Designing a helical minibinder against rubrerythrin

Target, rubrerythrin from Bacillota (possibly a single domain): MNFDKSETKTNLMRAFAGESQARTRYSIAAETAKKEKLYIIEEIFNYTAKQELAHASRFLQALKDFKGEELKIDAAYPVSKFDTTLEELQHAKEGEFHEHDEVYKSFAETAKNEGFDAISKLFNDIASIEKIHGTRFEEYEKDLREGTLFKKNTSVTWMCTNCGFILEGTDAPLVCPVCLHEQGYFKVLHQ

Starting binder: VRSSREQLEEYRREFQEYENQLDELFEELQELGGEGDDEAYEEVWDRYFEVERQQEELYDRWLRL

Predicted structure:
């Protein structure tokens, strides 16, 4: 298949646009989490946003032979303006699983069928990262929705991610007694 | 048995090492992207992706709920 006339060329631009938007969406979601004092979740969104930049750059590089050109695409992109961290997590996990389970798998199959094996591998490789993102968002969404992010049904070891202070209990402290950082910095320490 | 502080510092050190590697590789990718040497670019990208996967694995182990 001639790359210039391929559906894969269009799919690369769709992926570039999608990853670029995801970077912005996750930066915005991080600010929502920060306002709600959910600092572990703020960190997760900012970490993910940085990866989306690299993915977008890689897809754009695959289009380098068309530098300076405009590519027309049709696509659907979410209007991801939400007021709560729970909503941000819900839509983030749905978007990541959709990209892994449907979009990038379809793009990889199209690229393979059109004879672009390296690009097919690229879509599959990035899809594997999107699955990791989706699983992580799903776990935090569940805990936030159920009220179990900072409170467990049994005694666990809590760690302040700012200073390393630990304590045993069902509840993470409201404030770290050592460094005075708030509850949103606590995670379970698995040993 | 490591203390929680030692575990935190080790995690931060390892995570920062991956961040540094990714930043350096990303800069290299931007330079190579303008030169048209596809083979060199792909080689550096494969390294970038591998380091990214290693960082993801570290991050998941750190975040386990």
């Amino acid at each position: 298949m001639n790359f210039d006339k391929s559906e894969t060329k269009t799919n690369l631009m769709r992926a570039f646009a999608g990853e670029s938007q995801a970077r912005t969406r996750y930066s915005i979601a991080a600010e929502t989490a920060k306002k709600e004092k959910l600092y572990i979740i703020e960190e997760i969104f900012n970490y993910t946003a940085k990866q989306e930049l690299a993915h977008a750059s890689r897809f754009l590089q695959a289009l380098k032979d068309f530098k300076g050109e405009e590519l027309k695409i049709d696509a659907a992109y979410p209007v991801s303006k939400f007021d709560t961290t729970l909503e941000e997590l819900q839509h983030a996990k749905e978007g990541e699983f959709h990209e892994h389970d449907e979009v990038y798998k379809s793009f990889a199959e199209t690229a393979k069928n059109e004879g672009f094996d390296a690009i097919s591998k690229l879509f599959n490789d990035i899809a594997s990262i999107e699955k990791i993102h989706g699983t992580r968002f799903e776990e935090y969404e569940k805990d936030l929705r159920e009220g179990t992010l900072f409170k467990k049904n049994t005694s666990v070891t809590w760690m302040c991610t700012n200073c390393g202070f630990i304590l045993e209990g069902t509840d993470a402290p409201l404030v770290c007694p050592v460094c005075l950082h708030e509850q949103g910095y606590f995670k379970v320490l698995h040993q | 048995v490591r203390s929680s502080r030692e575990q935190l510092e080790e995690y931060r050190r390892e995570f920062q090492e991956y961040e540094n590697q990714l930043d350096e590789l990303f800069e290299e990718l931007q330079e190579l992207g303008g030169e048209g040497d596809d083979e060199a670019y792909e080689e550096v990208w494969d390294r970038y992706f591998e380091v990214e996967r290693q960082q993801e694995e570290l991050y998941d182990r750190w975040l386990r709920l």

The site combined a helical face of the target, including Ile44, Tyr47, Gln51, Arg58 and Arg136, with strands and loops around Thr161 and His190. The binder lay across it as two helices, the first running past Phe15 and Phe26, the second past Trp45, Glu56 and Leu63. All structures and binding effects here were computed, and none was measured.

Each candidate was made from, and compared with, the best design so far, called the parent sequence. Substitutions are always in the binder, and the residues they touch belong to the target.

Candidate 1. Arg5→Asn, Asp38→Asn, Glu52→Arg and Glu56→Arg replaced a hydrogen bond to the Cys163 backbone, a salt bridge to Lys64, and two acids that hydrogen-bonded to His55 and to Tyr47, Gln51 and His133, respectively. The candidate likely ranked far below the parent sequence as a binder. The model could not place it reliably, so its contacts were unknown. Binder Glu56 had also paired with target Arg136, so charge repulsion was one plausible cause.

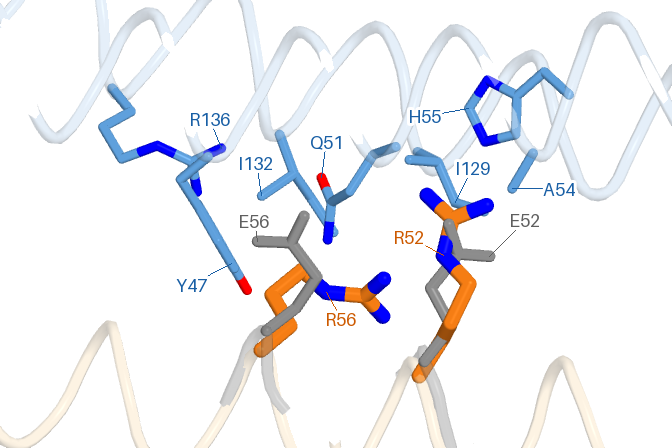
Glu56→Arg and Glu52→Arg near target Gln51, His55 and Arg136, with old side chains gray, new ones orange and target residues blue. Dashes in these pictures mark polar contacts in a single prediction; the text follows the consensus of the predictions, so the two can differ.

Candidate 2. Trp45→Phe, Glu56→Asn and Tyr59→Phe altered packing on Arg58 and Leu122, the polar network around Gln51, and a hydrogen bond to Glu43. Here the substitutions kept predicted binding steady, and the parent stayed. Both phenylalanines preserved the packing, while Asn56 hydrogen-bonded to Tyr47, Gln51 and Arg136. A neutral amide could apparently stand in for the acid.

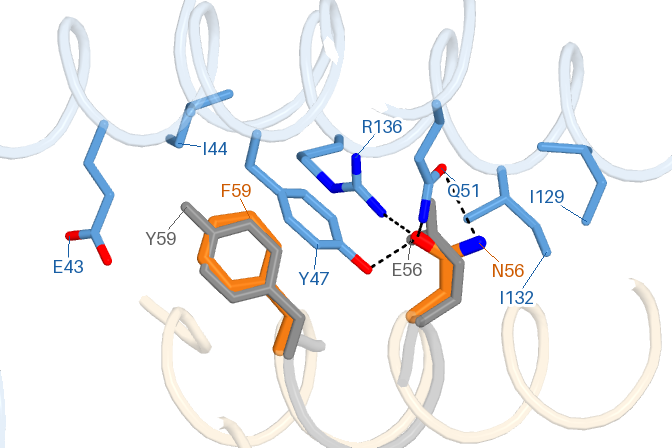
Glu56→Asn and Tyr59→Phe among target Glu43, Tyr47, Gln51 and Arg136.

Candidate 3. Arg12→Lys changed a residue hydrogen-bonded to the backbone of Thr161 and Asn162, and came with Trp45→Phe (on Arg58 and Leu122) and Glu56→Asn (by Gln51 and Arg136). They made predicted binding no different, and none was kept. Lys12 only grazed the loop, suggesting those bonds were dispensable in this combination. Asn56 again bonded to Gln51 and Arg136.

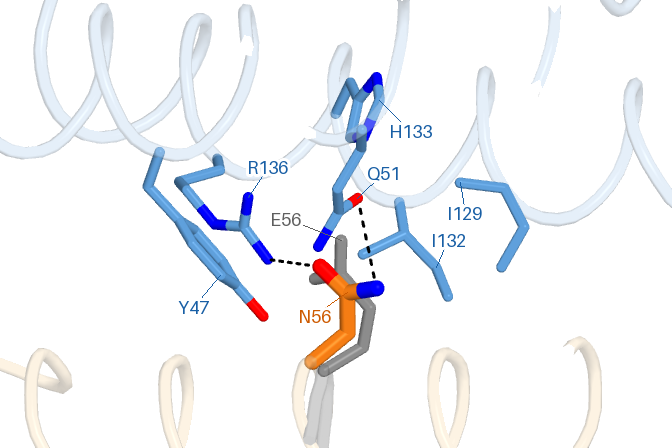
Glu56→Asn beside target Tyr47, Gln51 and Arg136.

Candidate 4. Arg12→Leu and Leu65→Lys changed residues hydrogen-bonded to the Thr161 loop and His190, while Glu56→Tyr and Asp60→Trp replaced the acids paired with Arg136. Predicted binding of the target deteriorated sharply. Leu12 and Lys65 made packing contacts instead, and both new rings lay against Arg136. Added bulk probably compensated poorly for the lost charge pairing.

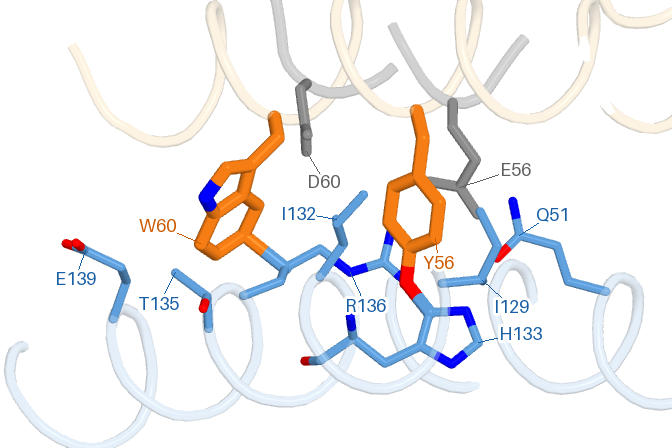
Glu56→Tyr and Asp60→Trp around target Ile132, Arg136 and Glu139.

Candidate 5. Glu42→Pro changed a residue with no lasting contact, Glu56→Ala trimmed the side chain bonded to Tyr47 and Gln51, and Leu63→Ile altered packing on Ile40, Ile44 and Arg136. The model said this greatly weakened the interface. Ala56 hardly reached its neighbours, and Ile63 stopped packing on Arg136. Proline, lacking a backbone NH, may also have disturbed the second helix.

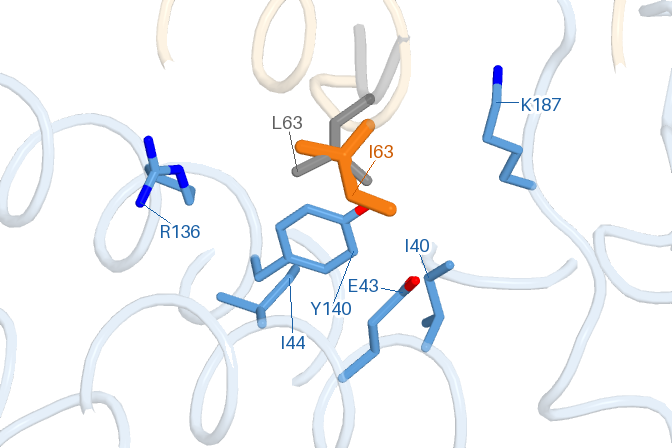
Leu63→Ile near target Ile40, Ile44 and Arg136.

Candidate 6. Phe15→Leu removed a ring from Tyr47, Glu42→Leu changed a largely free side chain, and Asp60→Asn neutralized a partner of Arg136. The computed binding call was a large loss. Leu42 reached Ala118 and Asn60 still hydrogen-bonded to Arg136, but Leu15 lost its hold on Tyr47. The missing aromatic contact was a reasonable suspect.

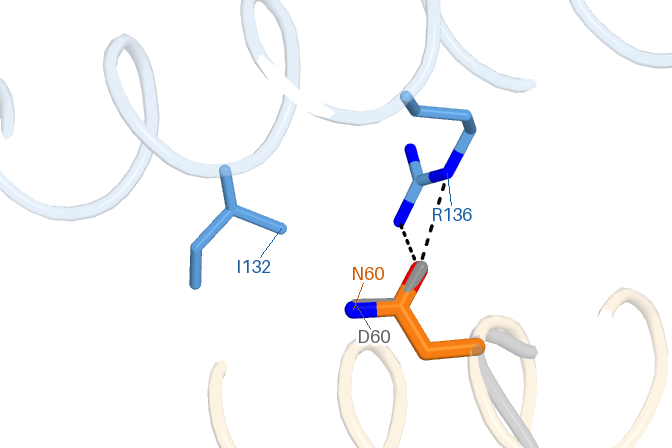
Asp60→Asn beside target Ile132 and Arg136.

Candidate 7. Phe15→Val and Glu56→Asp shortened two partners of Tyr47, while Gly33→Ala and Glu42→Asp changed residues with little target contact. The candidate likely ranked well below the parent. Asp56 kept the Arg136 salt bridge and Asp42 gained one with Arg58, yet Val15 made no stable contact and the first helix lost its links to Lys50, Ala54 and Ser57. Suspicion again fell on binder position 15.

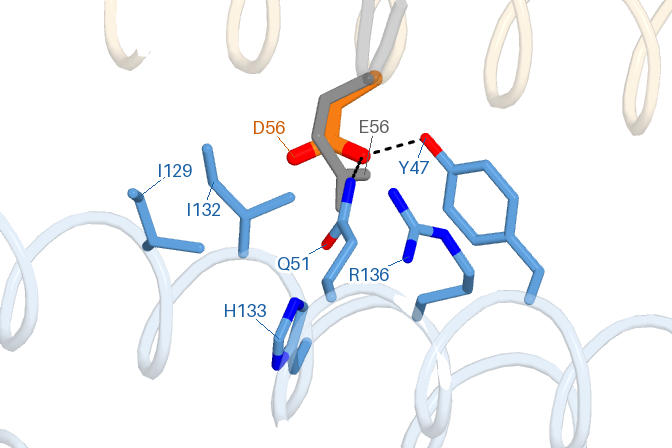
Glu56→Asp near target Tyr47, Gln51 and Arg136.

Candidate 8. Tyr41→Asn and Glu52→Asp shortened residues resting on Arg58 and Gln61 and on Gln51 and His55, while Arg64→Ser and Leu65→Ile changed the tail bonded to His190. Here the substitutions lowered predicted binding. Asn41 and Asp52 seemed too short for the former contacts. The tail rearranged, with Ser64 bonding to Val188 and Ile65 lying against Arg136, Glu139 and Tyr140.

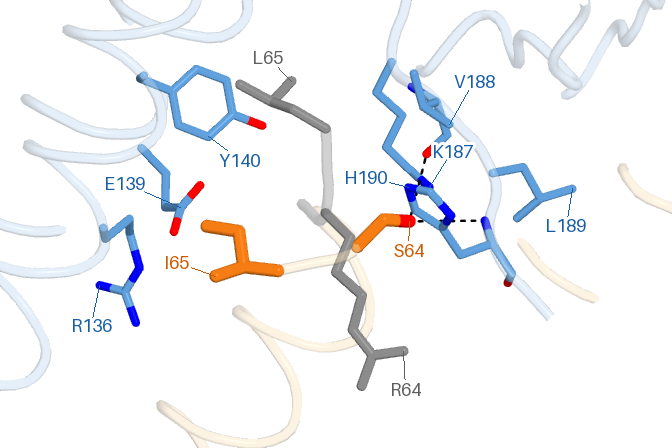
Leu65→Ile and Arg64→Ser near target Tyr140, Val188 and His190, with the old binder superimposed on the new pose.

Candidate 9. Phe49→Leu altered packing on Asp125 and Ile129, Arg53→Phe replaced a residue that only brushed Ile129, and Trp62→Ile removed a ring from Met159, Thr161 and Lys187. Together they made predicted binding stronger, and this became the parent sequence. Phe53 covered Ser128, Ile129 and Ile132, whereas Leu49 and Ile62 touched less than their predecessors. Burying the isoleucine patch may have driven the gain, though no substitution was tested alone.

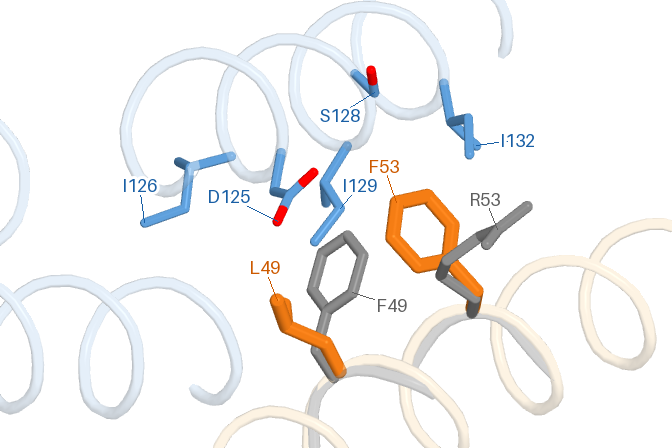
Arg53→Phe and Phe49→Leu over target Asp125, Ile129 and Ile132.

Candidate 10. Leu8→Thr changed packing on Met159 and Thr161, Ile62→Tyr enlarged a residue grazing Lys187, and Leu65→Gly stripped a side chain from Leu189. Predicted binding deteriorated markedly. Thr8 shifted toward Gly164 and Ile166, and Tyr62 took over contacts with Leu189 and His190, while Gly65 scarcely engaged. Both ends of the binder had probably lost their former seating.

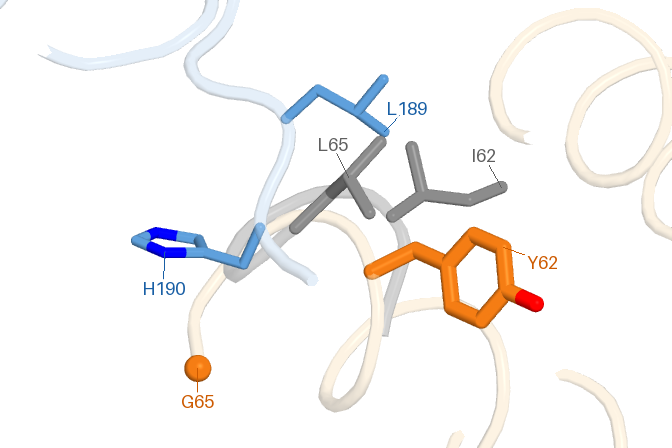
Leu65→Gly and Ile62→Tyr near target Leu189 and His190, with the old binder superimposed on the new pose.

Candidate 11. Phe26→Tyr, Glu52→Arg, Tyr59→Arg and Leu63→Phe changed residues resting on Ala54, Gln51, Tyr47 and Ile44, respectively. The model said they severely weakened the interface. Tyr26 kept its packing, but Arg52 lost the His55 hydrogen bond. Arg59 paired with Glu43 while leaving Tyr47 and Arg136, and Phe63 moved to Glu139. A new salt bridge apparently could not repay the lost packing.

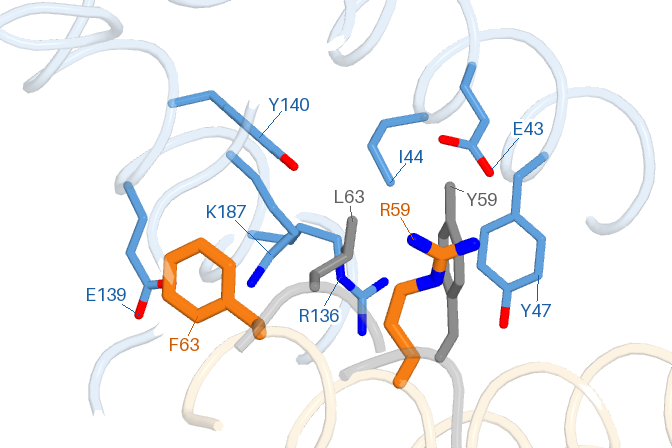
Tyr59→Arg and Leu63→Phe around target Glu43, Ile44, Arg136 and Glu139.

Candidate 12. Ser4→Pro changed a residue on Leu189, Glu9→Phe one with no regular partner, and Glu56→Asn and Arg64→Ser two that formed salt bridges with Arg136 and Glu139, respectively. The computed binding call was a gain, and this became the parent. Pro4 packed on Ile166 and Leu189, Phe9 reached Cys163, Asn56 bonded to Tyr47, Gln51 and Arg136, and Ser64 touched little. Since Asn56 had appeared in two neutral candidates, the new nonpolar contacts were the likelier explanation.

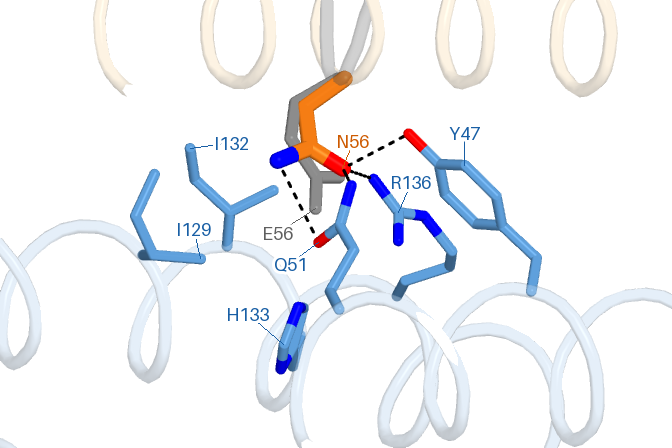
Glu56→Asn among target Tyr47, Gln51, Ile132 and Arg136.

Candidate 13. Phe26→Met replaced the ring on Ala54 and Ser57, Glu27→Ala and Gly33→Ala changed peripheral residues, and Asp60→Asn neutralized the Arg136 partner. The candidate likely ranked alongside the parent, which was retained. Met26 only skimmed Ala54, and Asn60 hydrogen-bonded to Arg136. This tolerance of Asn60 added to the case against Leu15 in candidate 6.

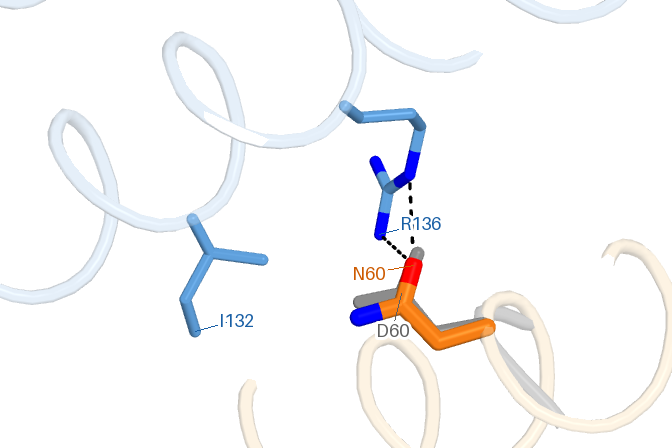
Asp60→Asn next to target Arg136 and Ile132.

Candidate 14. Phe15→Tyr, Trp45→Thr and Phe53→Ile changed rings on Tyr47, on Arg58 and Leu122, and on Ile132, while Leu65→Asp altered the residue on Leu189. Here the substitutions lowered predicted binding steeply. Tyr15 still packed on Tyr47 and Ile53 settled on Ile129, but Thr45 and Asp65 nearly disengaged. Putting small polar groups in those two packing positions was a plausible cause.

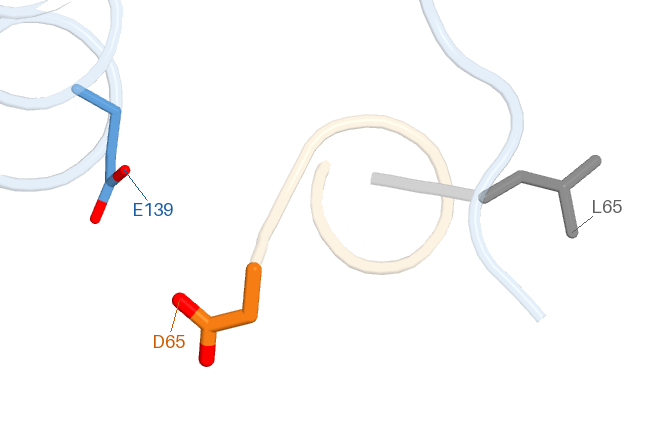
Leu65→Asp near target Glu139, with the old binder superimposed on the new pose.

Candidate 15. Gln7→Leu changed a residue brushing Gln191, Phe9→Val removed the ring on Cys163, and Leu63→Met replaced the side chain against Ile44, Arg136 and Tyr140. They made predicted binding much weaker. Leu7 packed on Gln191, but neither Val9 nor Met63 held a contact. Nonpolar character alone seemed insufficient without the matching shape.

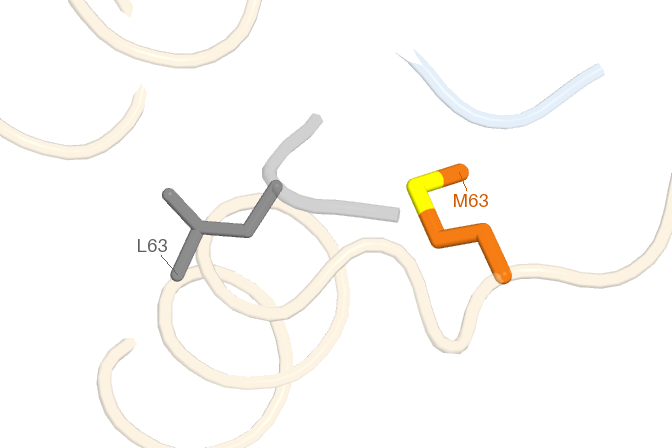
Leu63→Met, with the old binder superimposed on the new pose and no target residue close enough to draw.

Candidate 16. Arg5→His, Phe15→Ile and Glu19→Arg replaced partners of the Cys163 backbone, Tyr47 and Lys50. Predicted binding deteriorated greatly. His5 moved to Ile166, Ile15 left Tyr47, and Arg19 merely grazed Glu43. The lost ring and the charge reversal beside target Lys50 may both have loosened the first helix.

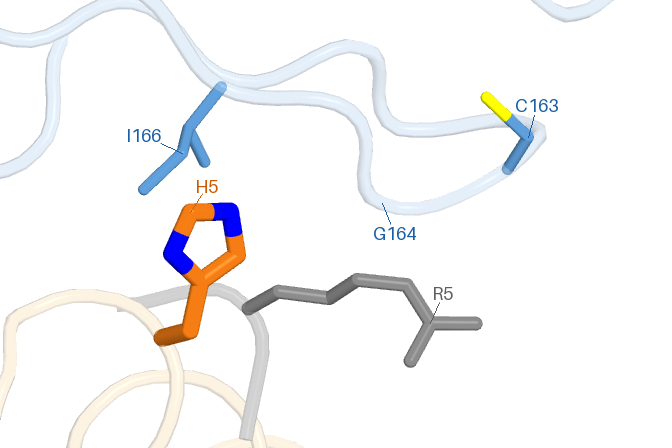
Arg5→His near target Cys163, Gly164 and Ile166.

Candidate 17. Arg2→Lys changed a free residue, Phe26→Met the ring on Ala54 and Ser57, and Glu42→Asp a residue skimming Arg58 and Ala118. The model said the interface was left about intact, and the parent stayed. Met26 packed on Ala54 alone, and Asp42 formed a salt bridge with Arg58. These changes were probably minor or offset each other.

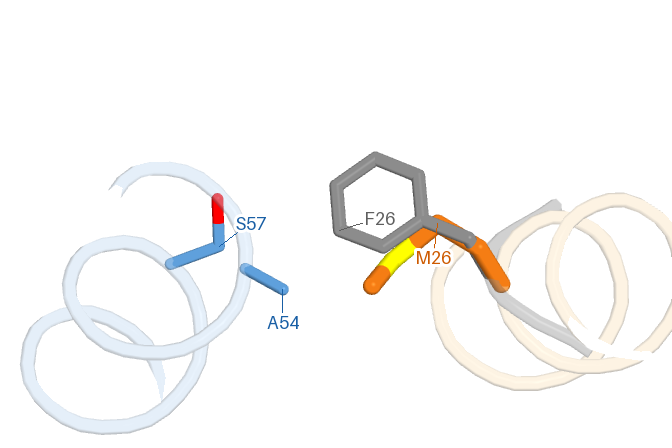
Phe26→Met beside target Ala54 and Ser57.

Candidate 18. Gly33→Ile added bulk near Gln61, Tyr48→Arg replaced a ring on Ala54, and Glu52→Tyr replaced the acid bonded to His55. The computed binding call was a loss. Ile33 packed on Gln61, Arg48 largely withdrew from Ala54, and Tyr52 traded His55 for Ile129 and His133. The new contacts presumably fitted less well than the old.

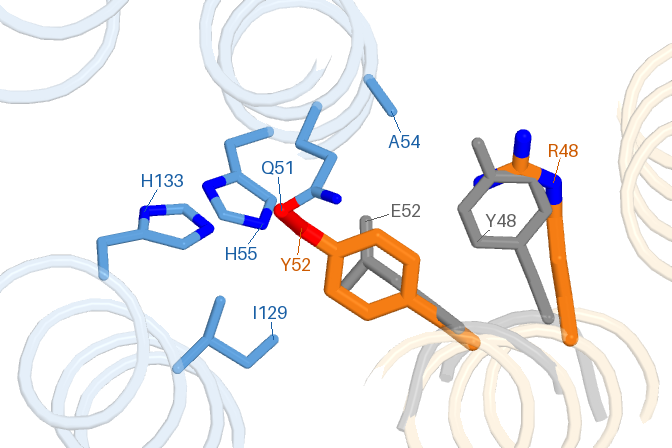
Glu52→Tyr and Tyr48→Arg around target Gln51, Ala54, His55 and His133.

The best design was candidate 12, which had a confidently modelled interface and was predicted to bind better than the start. It carried Phe49→Leu, Arg53→Phe and Trp62→Ile from candidate 9, plus Ser4→Pro, Glu9→Phe, Glu56→Asn and Arg64→Ser.

Final binder: VRSPREQLFEYRREFQEYENQLDELFEELQELGGEGDDEAYEEVWDRYLEVEFQQNELYDRILSL

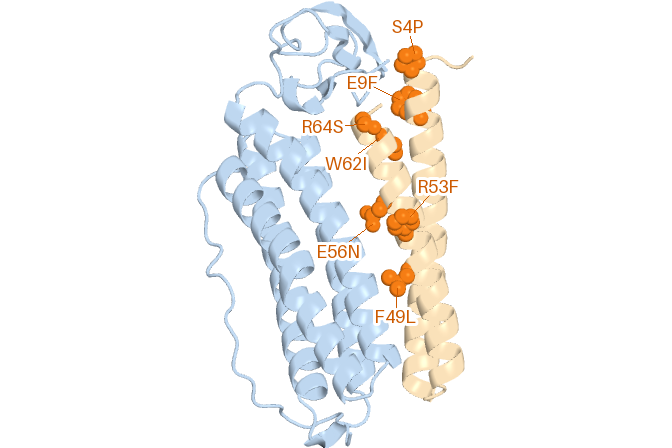
The final complex, with the target pale blue, the binder pale orange and side chains that differ from the start as orange spheres.

Because substitutions came in groups, each positional preference remained an inference. The predictions favored binder rings at position 15 against target Tyr47, at 45 against Arg58 and Leu122, at 53 against Ile132, and at 59 against Ile44 and Tyr47. They also favored binder Pro4 and Phe9 near target Ile166 and Cys163, and leucines at 63 and 65 against target Ile44 and Leu189.

In the polar centre, they favored binder Glu52 toward target His55, and Asn or Glu at 56 toward Gln51 and Arg136. Binder position 60 tolerated Asp or Asn, and 26 tolerated Phe or Met. The predictions argued against aliphatic residues at 15, arginine at 19, 48, 52, 56 or 59, proline within the second helix, and small polar replacements for the rings at 41 and 45.